Target, a Sigma-70-like protein from Dinghuibacter: MPDGQLVALLVKGDFAAYGQLIRRHQLLINKLGFVLTGDRKRASELVVATLMVLWTEREKVKDTIPFPCYLLELIVRLHKRNPPYLSDN

Starting antibody Fv: VH: QVQLQQSGPEVVKPGASVKMSCKASGYTFTDYDMHWVRQKPGQGLDWIGYIDPEEDFTDYDEKFKGKATLTSDTSTSTAYMELSSLRSEDTAVYYCAREGERYWEIVGFKYWGQGTLVTVSS VL: DIVMTQSPDSLAVSLGERVTMNCKSSQSLLLPEFNVNLLAWYQQKPGQSPKLLIYWGSRRLSGVPDRFSGSGSGTDFTLTISSVQAEDVAVYYCQQFLSRYTFGGGTKLEIK

Backbone model:
């Protein structure tokens, strides 16, 4: 099933479509997470956060760009939003 | 550090409109959605909707469509809610709220304004 | 629409007692890909704004005392206060965020 059809189902709350989009694009988003954070643990946390936001904000998904491009926009946006990831205090 | 400062209480007559504000400080305003929540006297919490100030995107709970209008001004880091055609049952405290930070997870509403009391009286 | 039901509506306990309160959703809040429940708990003390305590059903927000714990999964969730303190007098709300946002009706905690 093409990404566009899976995205339409995702927007309607289809868990199976959500899972399939994640599995199909998991290697890409893991690489992006590592490129952005430079750290395996931080990359994993950012990727998980991005995929959860994909679900909770699924009504915002843009269907005018390829889904991998939307994932890139989302993970970059979340990375920029996060507080200093070097601060523990 | 993150602070949400809401405008003062309003007393209005039935049929009027009111516009309240929520001024954000301590973070980049366009980075987070602003949510609004109603609490009627002695009652629970009702989610109204949110605005994404970066995308200028809004979403509302169905019962507030046509009642509430959410806007924002990025130059002043201020979110606004306008309530129209007010009735006595619209008397409530109205909160603005923001999702948490410092966690790469979607959590609940970590930051809340102090609330704006709107009293609709004849 | 996801309906959130809390019980009991209110309870009164002595200082130091263990308290449990329940939250039930009309559908599962489990996000299967990550095995997390999209549920939060809030405390609202008299005259104050709500305060986030717990997210994902069981994760305590930083600064929340250890006596607060959340448990449950799917449709049934519990907030526990292991030893109630005077400052715990409040109304407690659960909230789902799997599909938009819905609060439960609240459980009022009092000290007798």
């Amino acid at each position: 099933m093409p990404d566009g059809q899976l995205v339409a189902l995702l927007v309607k709350g289809d868990f199976a479509a959500y899972g399939q989009l994640i599995r199909r694009h998991q290697l890409l988003i893991n690489k992006l997470g590592f490129v952005l954070t430079g750290d395996r643990k931080r990359a994993s946390e950012l990727v998980v956060a991005t995929l959860m936001v994909l679900w909770t904000e699924r009504e915002k998904v843009k269907d005018t760009i390829p889904f991998p491009c939307y994932l890139l926009e989302l993970i970059v946006r979340l990375h920029k939003r996060n507080p200093p990831y070097l601060s523990d205090n | 550090q993150v602070q949400l400062q809401q405008s003062g209480p309003e007393v209005v007559k039935p049929g009027a409109s009111v516009k309240m504000s929520c001024k954000a400080s301590g973070y980049t305003f366009t980075d987070y959605d602003m949510h609004w929540v109603r609490q009627k006297p002695g009652q629970g919490l009702d989610w109204i909707g949110y605005i994404d100030p970066e995308e200028d995107f809004t979403d509302y709970d169905e019962k507030f469509k046509g009642k509430a209008t959410l806007t924002s001004d990025t130059s002043t880091s201020t979110a606004y809610m306008e309530l129209s055609s007010l009735r006595s049952e619209d008397t409530a405290v109205y909160y603005c709220a923001r999702e948490g930070e410092r966690y790469w997870e979607i959590v609940g509403f970590k930051y809340w304004g102090q609330g704006t009391l709107v009293t609709v009286s004849s | 629409d996801i309906v959130m039901t809390q019980s009991p509506d209110s309870l009164a306990v002595s200082l130091g007692e263990r308290v449990t309160m329940n939250c039930k959703s009309s559908q599962s809040l489990l996000l299967p890909e990550f095995n997390v429940n999209l549920l939060a708990w809030y405390q609202q003390k008299p005259g104050q704004s709500p305060k986030l305590l717990i997210y994902w059903g069981s994760r305590r927000l930083s600064g929340v005392p250890d006596r607060f714990s959340g448990s449950g999964s799917g449709t049934d969730f519990t907030l526990t206060i292991s030893s109630v303190q005077a400052e715990d007098v409040a109304v407690y709300y659960c909230q789902q965020f799997l599909s938009r946002y819905t609060f439960g009706g609240g459980t009022k905690l009092e000290i007798k």

The site is mostly helical. The light chain covers a hydrophobic patch that includes F15, Y18, M52 and W55, while the heavy chain faces a charged surface where E57 and E59 lie alongside K60, R77 and R81. Binder residues carry H: or L: for the heavy or light chain, target residues have no prefix, and numbering is sequential along each chain. All structures and binding effects described here are computed, and none has been measured. Each round is compared with the incumbent, the best design so far.

Round 1 makes the replacement H:D52G in CDR-H2, where the aspartate lies against K60 and forms salt bridges with K60 and R77. The variant is predicted to bind worse than the start. It cannot be placed reliably on the target, so its contacts are unknown, but losing a carboxylate between basic residues is a likely cost.

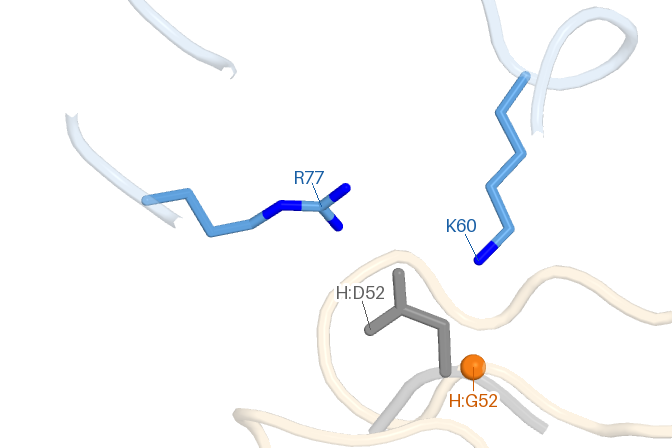
H:D52G beside K60 and R77, with the old side chain in gray, the new residue in orange and target residues in blue. Each close-up shows one of several predicted models, with close polar atoms joined by dashes; only those that persist from model to model count as bonds in the text.

Round 2 tries H:F57H in the same loop, at a phenylalanine that rests on E59 and K60. This is predicted to be strongly deleterious. No dependable binding geometry emerges, though a smaller, more polar ring may cover the aliphatic stems of those side chains poorly.

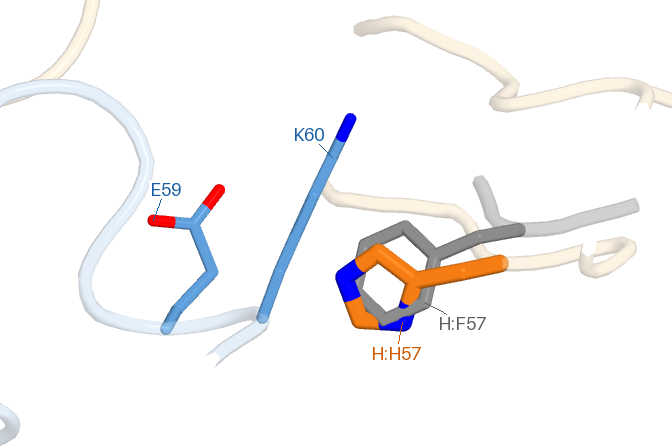
H:F57H with target residues E59 and K60.

Round 3 moves to CDR-H1 with H:D31Y. The aspartate touches R81 and hydrogen-bonds to it through its own backbone. The variant is predicted to bind far better and becomes the incumbent. Tyrosine keeps those interactions and also reaches K80. Its broad ring probably suits the long lysine and arginine side chains better than an aspartate that formed no salt bridge with either.

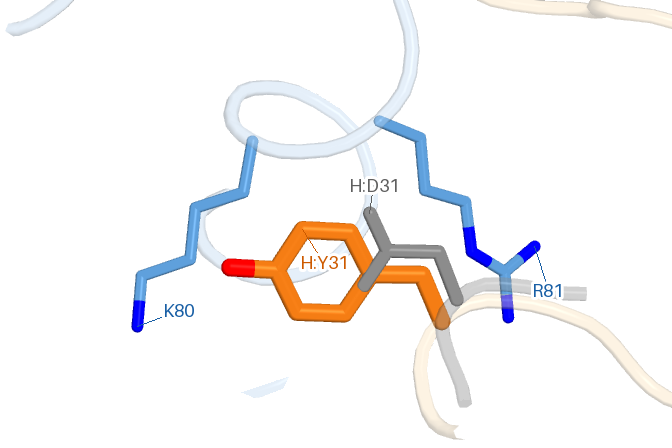
H:D31Y with target residues K80 and R81.

Round 4 tests L:P32L in CDR-L1, where the proline sits against F15. The replacement is predicted to be deleterious. Leucine finds no lasting contact, while L:L31 loses W55 and L:F34 loses Y18. The proline may therefore hold the loop in a shape that presents its neighbours to the hydrophobic patch.

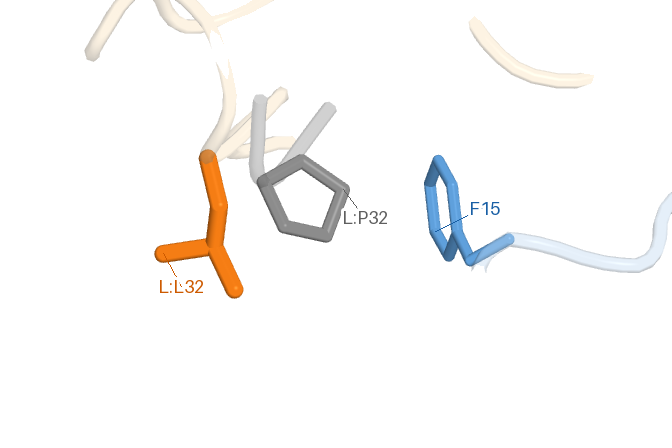
L:P32L with target residue F15.

In round 5, H:Y32Q replaces a CDR-H1 tyrosine that leans on R81 and hydrogen-bonds to its backbone. The design is predicted to bind worse. Glutamine only grazes R81, and the nearby polar contacts rearrange: H:D52 and H:E54 lose their salt bridges to R77, H:E55 gains one, and H:T30 and H:E54 engage R81. These new pairings apparently do not make up for the lost ring and bridges.

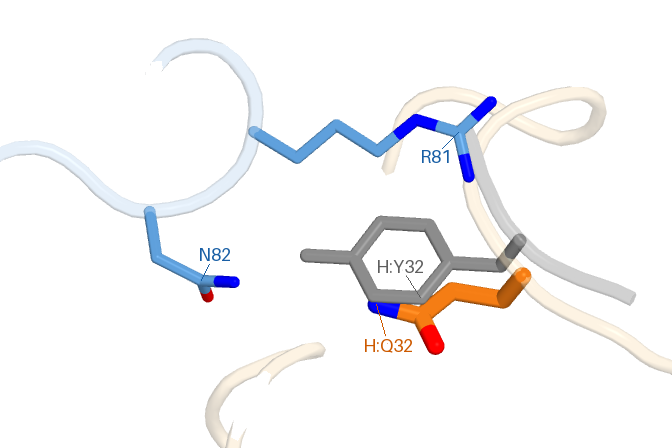
H:Y32Q with target residues R81 and N82.

Round 6 introduces L:L38I, at a CDR-L1 leucine in marginal contact with M52, W55 and T56. The variant is predicted to bind far worse and has no reliable placement. Such light contacts do not explain the size of the effect, though a β-branched side chain might disturb the loop's own packing.

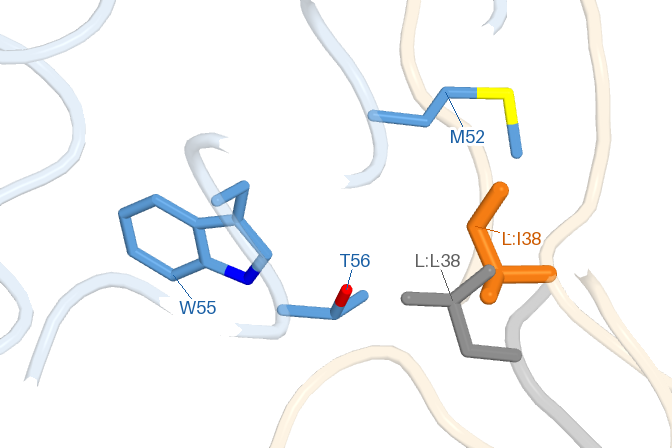
L:L38I with target residues M52, W55 and T56.

Round 7 makes H:Y50R in CDR-H2. The tyrosine hydrogen-bonds to E59 and lies against K60. The replacement is predicted to be neutral, so the incumbent stays. Arginine forms a salt bridge with E59 and a hydrogen bond to the T56 backbone, but the K60 contact goes, as does the packing of H:D59 against E59. It looks like an even trade.

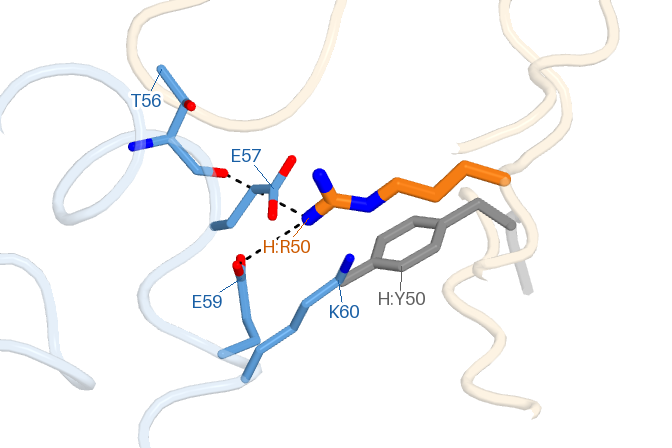
H:Y50R with target residues T56, E57, E59 and K60.

Round 8 returns to the aspartate that bridges K60 and R77, this time with H:D52Q. This is predicted to be strongly deleterious. Glutamine hardly reaches either partner, and H:E54 also loses its salt bridge to R77. Together with the glycine result, this suggests that the position needs its negative charge and that polarity alone is insufficient.

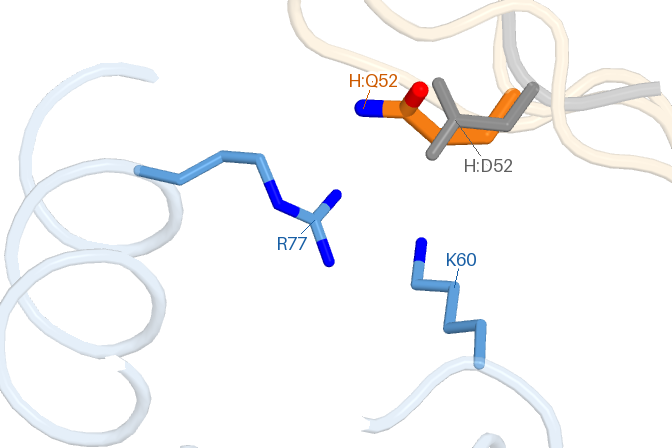
H:D52Q with target residues K60 and R77.

Round 9 tries L:F34I in CDR-L1, where the phenylalanine nestles among Y18, I22, V48, L51 and M52. The variant is predicted to bind worse. Isoleucine retains only L51 and M52. Although L:L38 gains contact with M52, H:E54 loses its bridge to R77 and H:D59 its packing against E59. The smaller side chain probably underfills this hydrophobic hollow.

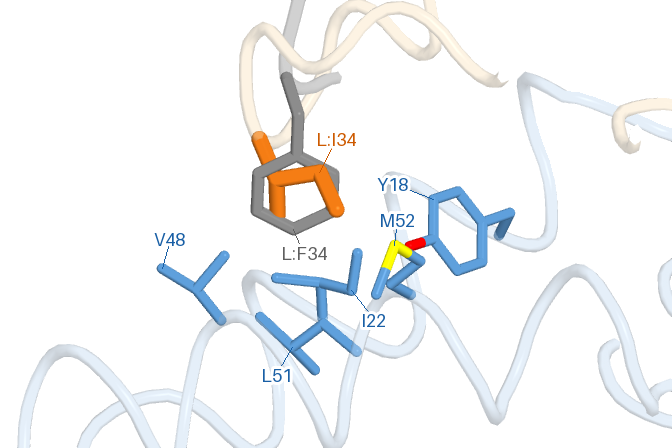
L:F34I with target residues Y18, I22, V48, L51 and M52.

Round 10 alters the same phenylalanine, amid the same hydrophobic neighbours, with L:F34Y. This design is predicted to bind far worse. There is no trustworthy complex to inspect, but the added hydroxyl may be crowded, or buried without a hydrogen-bonding partner.

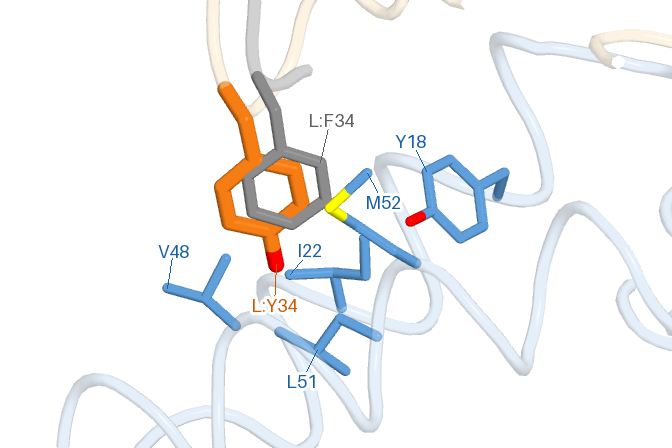
L:F34Y with target residues Y18, I22, V48, L51 and M52.

Round 11 tests H:D33F in CDR-H1. This aspartate forms a salt bridge with K60 but also sits near the like charge of E57. The replacement is predicted to be strongly deleterious. Phenylalanine contacts E57, K60 and R77, and H:E55 picks up a bridge to K60. However, H:D52 loses its bridge to R77, H:Y50 its contact with K60 and H:Y31 its packing against R81. A bulky nonpolar ring seems to disrupt this charged cluster.

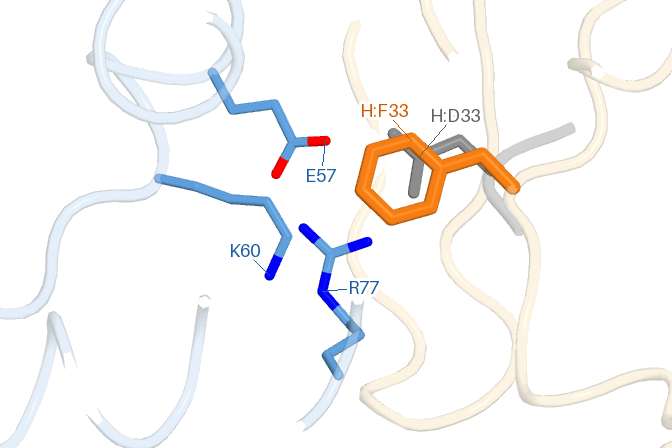
H:D33F with target residues E57, K60 and R77.

Round 12 makes H:D33N at that same aspartate between E57 and K60. The variant is predicted to bind better and becomes the incumbent, now H:D31Y/H:D33N. Asparagine gives up the salt bridge and hydrogen-bonds to E57. The likely gain comes from turning a repulsion into a polar contact with almost no change in size.

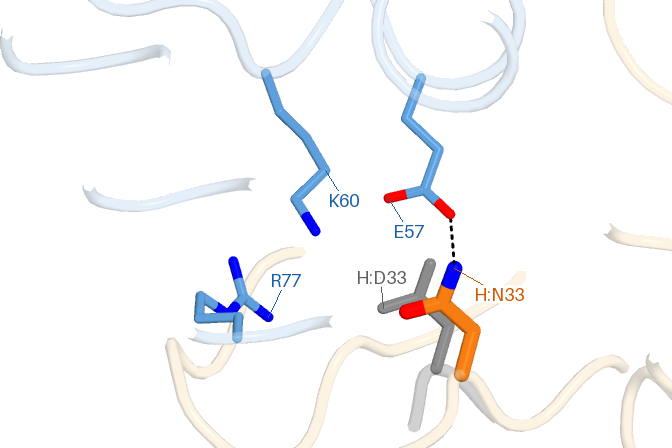
H:D33N with target residues E57, K60 and R77.

Round 13 repeats H:Y50R on this incumbent, again replacing the tyrosine that engages E59 and K60. Here it is predicted to be deleterious. Arginine makes the same bonds to T56 and E59, and H:D59 again loses its packing, but now H:Y31 also loses K80 and H:E54 its bridge to R77. The effect of a replacement appears to depend on its neighbours, even when its own contacts are unchanged.

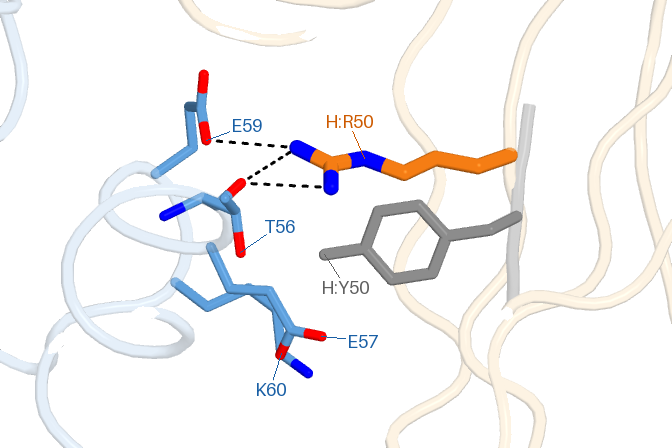
H:Y50R with T56, E57, E59 and K60 of the target.

Round 14 tries L:E33Q in CDR-L1, where the glutamate lies along Y18, G19 and I22. The replacement is predicted to be neutral and is not kept. Glutamine preserves those contacts and adds a hydrogen bond to the F15 backbone, so shape may count for more than charge here.

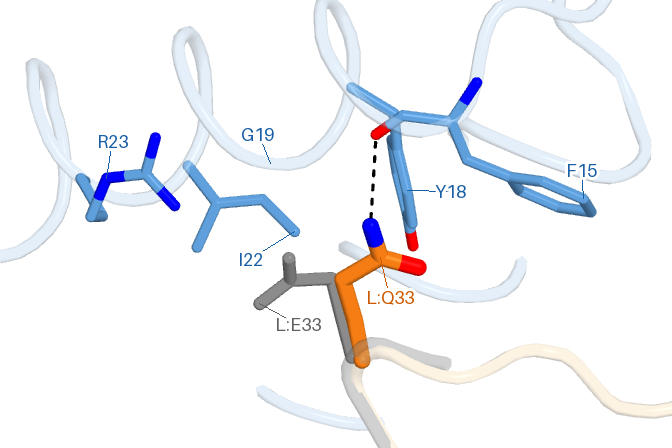
L:E33Q with target residues F15, Y18, G19, I22 and R23.

Round 15 introduces L:F97H in CDR-L3, at a phenylalanine that only brushes T56. This is predicted to be beneficial and joins the incumbent. Histidine is just as peripheral, and the new hydrogen bonds all arise on the heavy chain: the H:T30 backbone to R77, H:N33 to K60, and H:Y103 to the L78 backbone. Local contacts do not explain the gain, which may reflect a shift in how the loops settle.

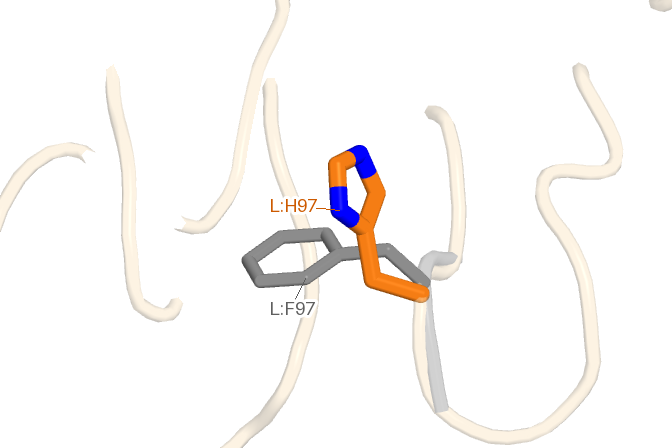
L:F97H, with no target residue near enough to be drawn.

Round 16 makes H:N33K, replacing the asparagine that now hydrogen-bonds to both E57 and K60. The variant is predicted to bind worse. Lysine lies against E57 and forms a salt bridge with it, but the bond to K60 is gone. H:T30 and H:D52 lose their bonds to R77 and H:Y32 its packing against R81. H:D52 now pairs with R81 and sits near the like-charged E57, while H:E54 pairs with K80. A long cation near K60 and R77 probably unsettles the wider network.

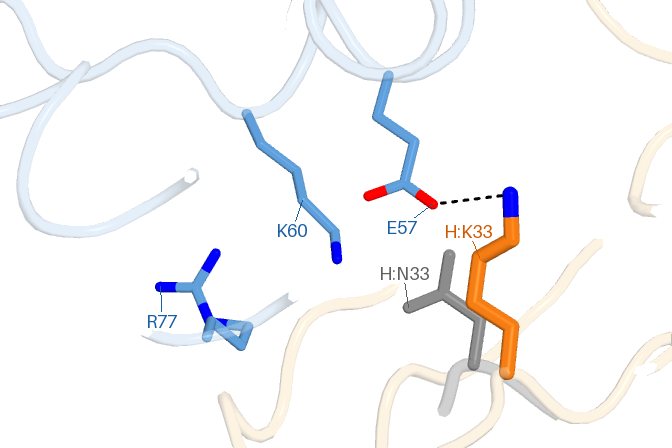
H:N33K with target residues E57, K60 and R77.

The best design overall is H:D31Y/H:D33N/L:F97H, which has a confidently modelled interface and is predicted to bind far better than the start.

Its sequence: VH: QVQLQQSGPEVVKPGASVKMSCKASGYTFTYYNMHWVRQKPGQGLDWIGYIDPEEDFTDYDEKFKGKATLTSDTSTSTAYMELSSLRSEDTAVYYCAREGERYWEIVGFKYWGQGTLVTVSS VL: DIVMTQSPDSLAVSLGERVTMNCKSSQSLLLPEFNVNLLAWYQQKPGQSPKLLIYWGSRRLSGVPDRFSGSGSGTDFTLTISSVQAEDVAVYYCQQHLSRYTFGGGTKLEIK

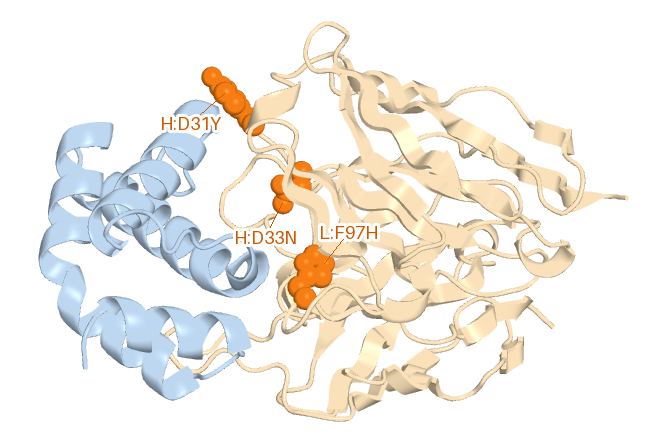
The whole final complex, with the target in pale blue, the binder in pale orange and the side chains of H:D31Y/H:D33N/L:F97H as orange spheres.

On the target's charged face, the predictions favor aromatic rings laid along long side chains: H:Y31 against K80 and R81, H:Y32 against R81, and H:Y50 and H:F57 against E59 and K60. Among these, they favor the carboxylate of H:D52 for K60 and R77, and the small neutral amide of H:N33 between E57 and K60. On the hydrophobic patch they favor keeping L:F34, L:P32 and L:L38, with L:H97 apparently helping indirectly. L:L31 and L:L98 cover F15 and W55, and H:Y103 and H:W104 meet the loop around Y85, although these positions are untested.

The changes to avoid are removing the charge of H:D52, putting bulk or positive charge in place of H:N33, trading H:Y32 or H:F57 for smaller polar residues, and shrinking or hydroxylating L:F34. Even a conservative replacement at L:L38 is disfavored, and a new salt bridge brings no predicted gain in these rounds when it displaces the contacts around it.